Single and paired changes to a nanobody modelled against FlhE

The target was the flagellar protein FlhE from Gammaproteobacteria.

Target sequence: MLTNKSTNYALTIPVLGPVPAGSVITSVNYSWNLSTLPSGLTVSLCHDTTATCVNVTSSKNGSVSNFNGLDANKKFIYVFRVSGSGSIFPVAYGMSDQVIVNYN

Starting nanobody, numbered sequentially along the chain: QVQLQESGGGSVQPGGSLTLSCAASGYISSDYYMGWFRQAPGKENEGVAAISLSDGSTTYADSVKGRFTISRDNAKDTVYLRMNSLKPEDTAIYYCASFRFRSGSIIYDLYWGQGTQVTVSS

All structures and outcomes described here were computed, and none was measured experimentally.

The first step combined S105L and I106W in the binder's CDR3, and the model judged the result much less likely to bind than the baseline, the starting design. S105 had rested against target N102, while I106 had touched target V19 and formed a backbone hydrogen bond with V101. The variant could not be placed reliably, so the cause was unclear.

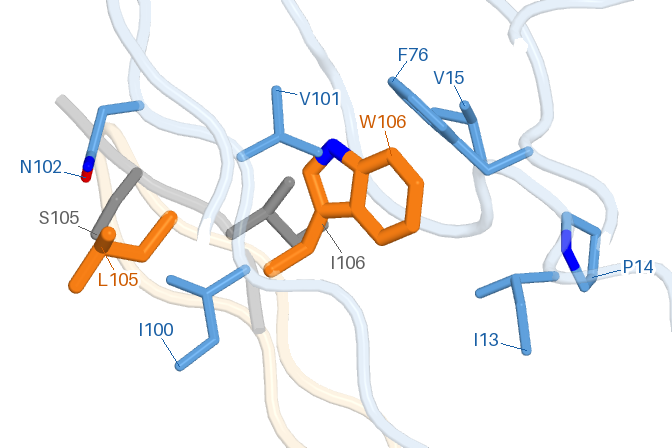
S105L and I106W near target V15, V101 and N102, with old side chains gray, new ones orange and target residues blue. In every panel, a dashed line is a polar contact in that particular model; a bond that most other predictions lack is treated as absent in the text.

S105L alone also made predicted binding less likely, though by a smaller margin. Leucine removed a small polar side chain from beside target N102, but no dependable structure showed what followed. The comparison suggested that I106W had deepened the previous loss.

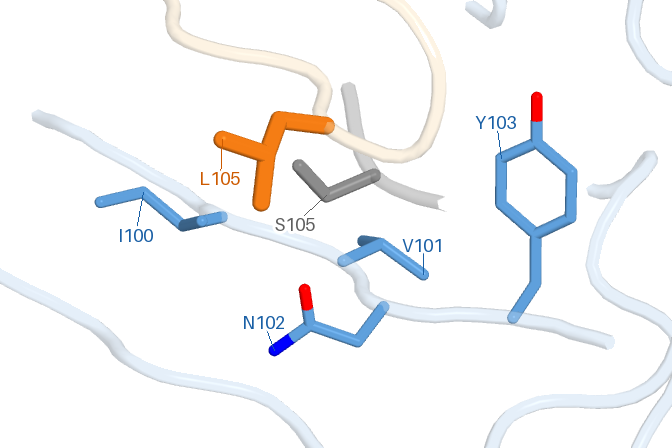
S105L beside target I100 to Y103.

With Y108W and L110G, the model again found binding less likely. Both original CDR3 residues had touched target I13, and their backbones had bonded to target V99 and D97, respectively, as in paired β-strands. Glycine might have loosened this pairing or tryptophan crowded it, but the binder's placement was too uncertain to tell.

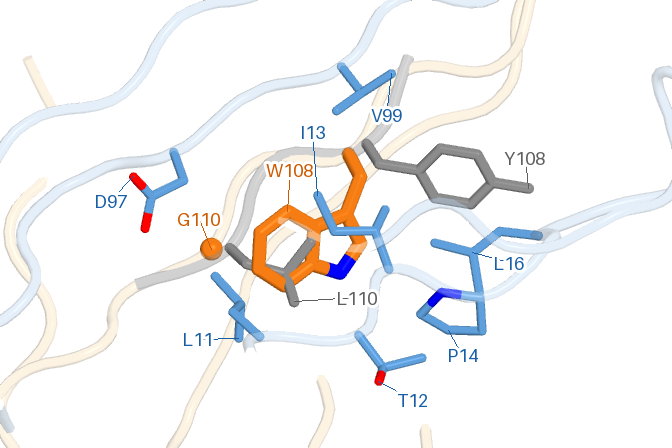
Y108W and L110G near target I13, D97 and V99.

G104A, further back in CDR3, lowered the predicted likelihood of binding. Glycine had made a backbone hydrogen bond with target Y103. Although no trustworthy complex emerged, even a methyl group can exclude backbone conformations open to glycine.

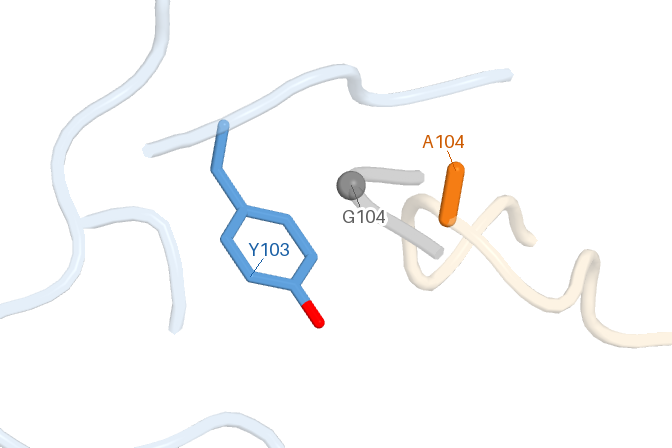
G104A beside target Y103.

G104P left the binder far less likely to bind, by the model, and again without a reliable placement. Proline restricts the backbone and lacks an amide hydrogen, either of which could have disrupted the pairing with target Y103.

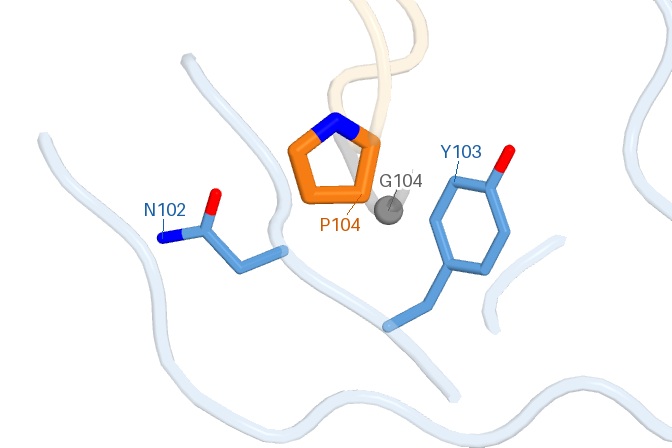
G104P beside target N102 and Y103.

The next step joined I106W with Y108A, which the model rated more likely to bind. Where isoleucine had touched target V19, tryptophan reached V15, F76, V101 and Y103, added a hydrogen bond to the backbone of A72, and kept the backbone bond with V101. Binder A108 gave up contact with target I13 but stayed bonded to V99. The large ring seemed to suit this hydrophobic patch, perhaps given room by alanine, although their contributions were not separated. Both changes entered the baseline.

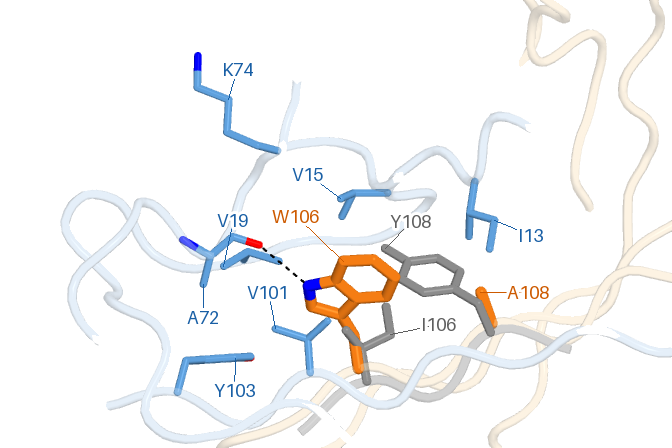
I106W and Y108A among target I13, V15, A72, V101 and Y103.

F101H, also in CDR3, made the design much more likely to bind in the model. Phenylalanine had lain against target P18, V19 and Y103. Histidine retained contact with P18 and formed hydrogen bonds to its backbone and to Y103, suggesting that this site favored a ring with polar atoms. Elsewhere, binder Y33 met target L16, binder F99 met target P14, and binder D109 bonded to target S96. H101 was carried forward.

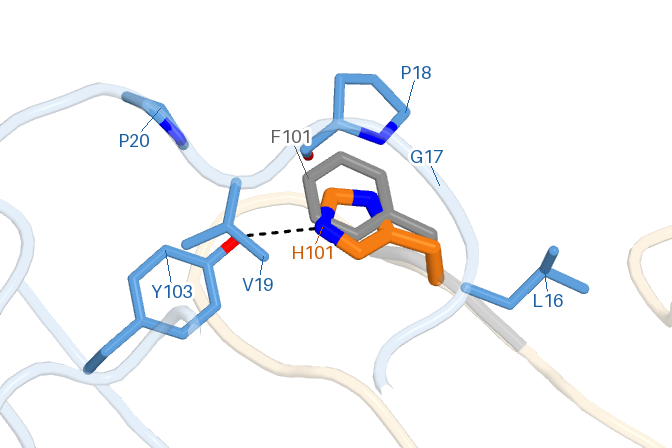
F101H near target P18, V19 and Y103.

G104Y with S105N was less likely to bind than this new baseline, according to the model. Y104 preserved the backbone bond with target Y103, N105 added a hydrogen bond to target N102, and the backbone of binder R102 bonded to target Y103. Binder F99, however, lost target P14. The extra bonds evidently did not offset the cost, which may have come from replacing glycine.

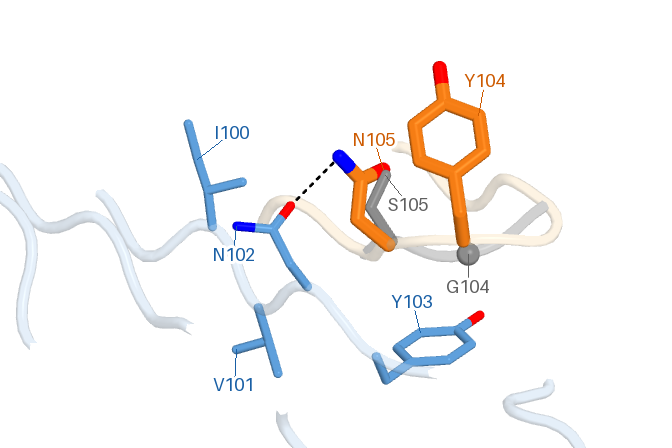
G104Y and S105N along target I100 to Y103.

Predicted binding became far less likely with W106I and L110I. Tryptophan had spanned target P14, V15, V19, F76, V101 and Y103, and leucine had touched target L11 and I13. The smaller residue at 106 probably left that patch underfilled, but the variant had no credible placement and L110I may have shared responsibility.

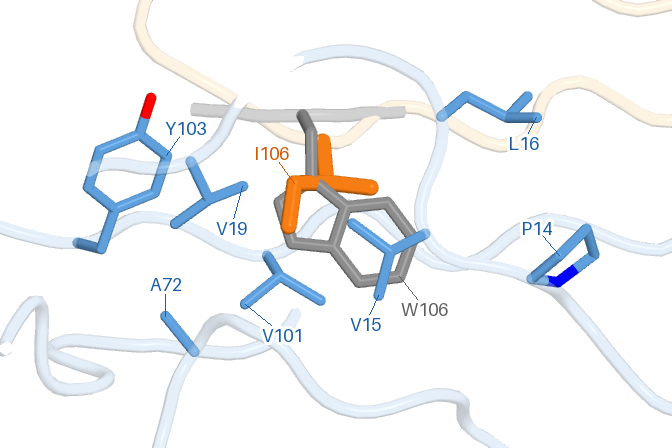
W106I among target P14, V15, V19, A72, V101 and Y103.

Pairing Y33W in CDR1 with W106Y gave a design less likely to bind, by the model. W33 lost the hold on target L16, and binder F99 left target P14. Y106 still touched target V15, V19, V101 and Y103, but missed P14, F76 and the bond to A72. Tyrosine thus appeared an incomplete substitute for tryptophan, though either change could have caused the decline.

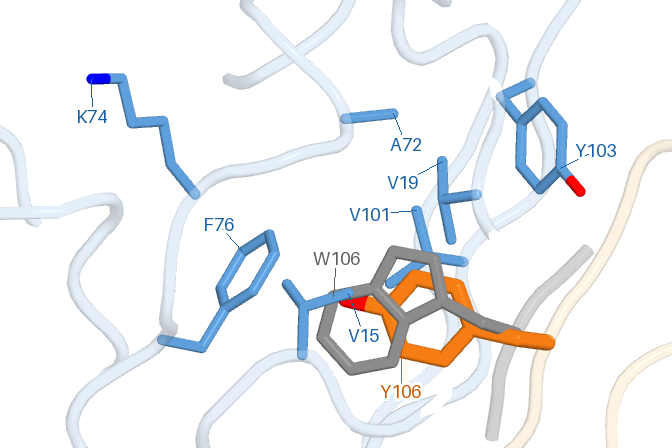
W106Y near target V15, V19, A72, F76, V101 and Y103.

Y33D and L110F together sharply reduced the modelled likelihood of binding. Aspartate, short and charged, made no lasting contact with hydrophobic target L16. F110 kept target L11 and the backbone bond with D97 but lost I13. Binder F37 and F99 also lost target L11 and P14, respectively, and binder D109 switched its hydrogen bond from target S96 to Q98. Hydrophobic packing seemed to have loosened at several points.

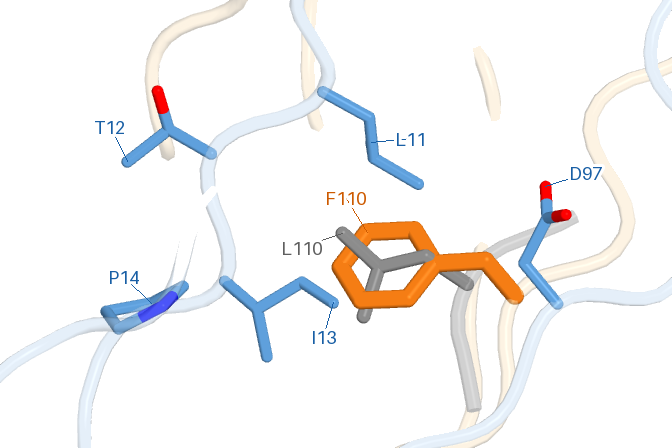
L110F near target L11, I13 and D97.

The model considered Y33H with D109F much less likely to bind. H33 did not maintain contact with target L16, and binder F99 again lost target P14. Aspartate 109 had bonded to target S96 and touched Q98, whereas phenylalanine merely lay against S96. A nonpolar ring plausibly suited these polar neighbors poorly, but its effect was not isolated.

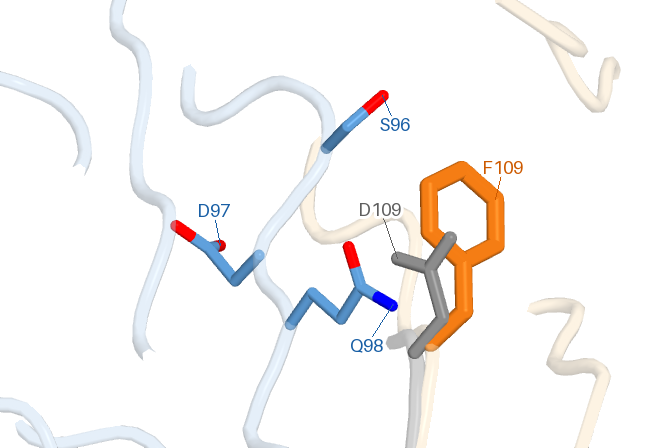
D109F beside target S96, D97 and Q98.

G104F on its own was predicted to be less likely to bind. The backbone bond with target Y103 survived and the ring gained no contact, so the contacts did not explain the loss. Every replacement tried here had fared worse, consistent with a need for glycine's conformational freedom.

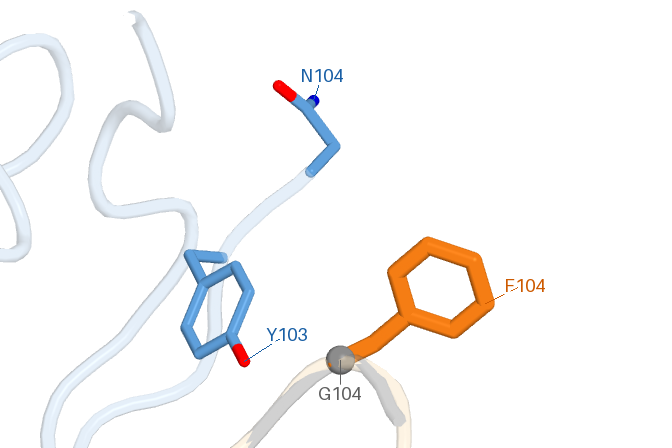
G104F beside target Y103 and N104.

Changing CDR3 by F99L and Y111S made binding far less likely in the prediction. L99 kept target L16 but not P14, and S111 only grazed target M95, where tyrosine had covered M95 and S96. Binder W112 gained target L2 but lost its backbone bond with G94, binder Y33 lost target L16, and binder D109 again exchanged its bond to target S96 for Q98. Removing both rings apparently weakened packing and unsettled neighboring residues.

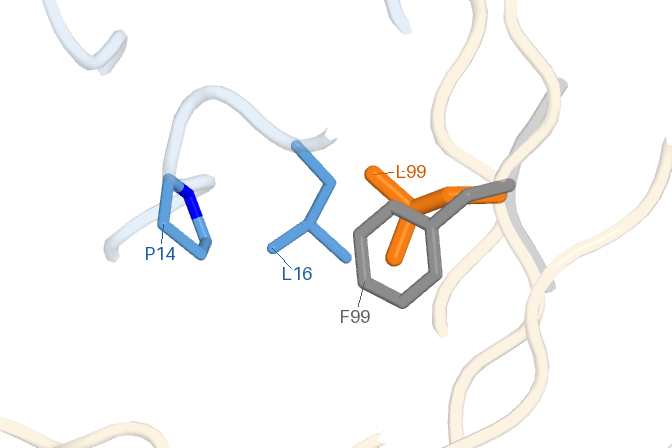
F99L near target P14 and L16.

T58A in CDR2, combined with S105L, was more likely to bind, by the model. Position 58 had no stable target contact before or after. L105 met target I100, a suitable hydrophobic partner, in place of N102, while binder N45 gained target L11 and binder L110 gained target P14. S105L had been unfavorable in the starting design, so the difference could reflect the intervening changes or T58A. Both were kept in the baseline.

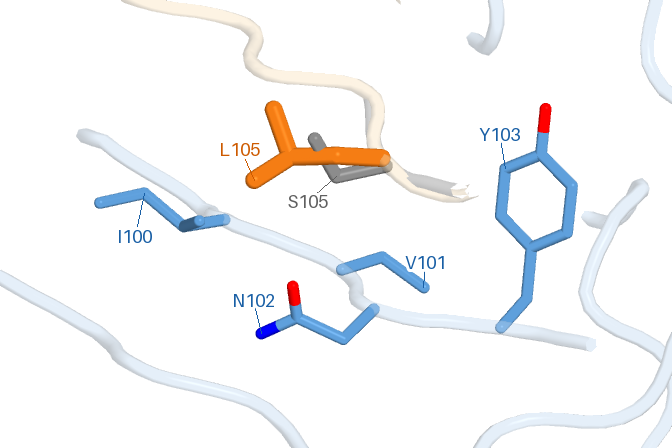
S105L beside target I100 to Y103.

L105P then made the design much less likely to bind, as modelled. Leucine had rested on target I100, and the proline variant could not be positioned with confidence. Proline probably distorted the strand between binder G104 and W106, both of which had been bonded to the target backbone.

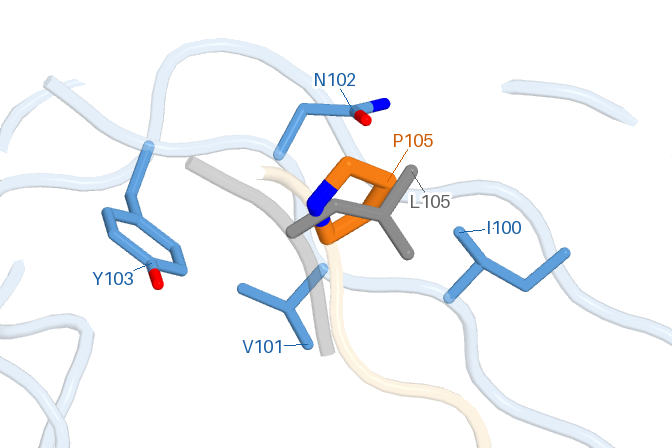
L105P beside target I100 to Y103.

The best design carried T58A, F101H, S105L, I106W and Y108A. The model placed it confidently and rated it far more likely to bind than the start.

Final sequence: QVQLQESGGGSVQPGGSLTLSCAASGYISSDYYMGWFRQAPGKENEGVAAISLSDGSATYADSVKGRFTISRDNAKDTVYLRMNSLKPEDTAIYYCASFRHRSGLWIADLYWGQGTQVTVSS

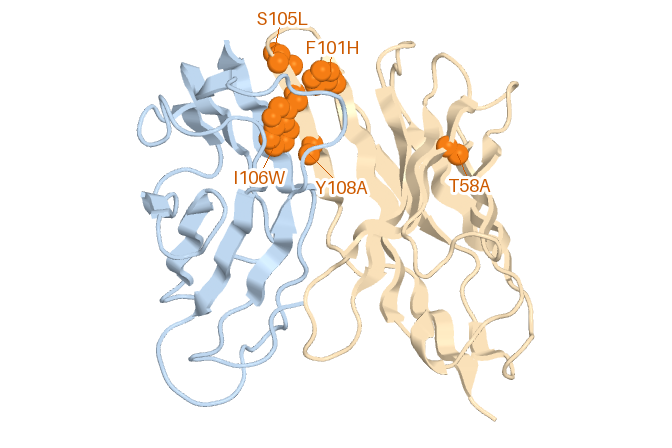
The final complex, with the target pale blue, the binder pale orange and side chains differing from the start as orange spheres.

Overall, the predictions favored a binder that paired as a strand with target G94 to Y103, through backbone bonds from binder positions 104, 106, 108, 110 and 112. The preferred side chains were tryptophan at 106, accompanied by alanine at 108, for the hydrophobic patch around target V15 and F76, and histidine at 101 for hydrogen bonds to target P18 and Y103. Leucine at 105 suited target I100 only in the later context.

The favored designs also retained binder Y33 and F99 against target L16, L110 against target L11 and I13, Y111 against target M95, and polar D109 beside target S96 and Q98, although these were tested only in pairs of changes. Framework W112, never varied, covered target Y9 to L11 and F80. The predictions disfavored replacing binder G104, placing proline at 104 or 105, and combinations that shrank W106 or removed the rings at 99 and 111.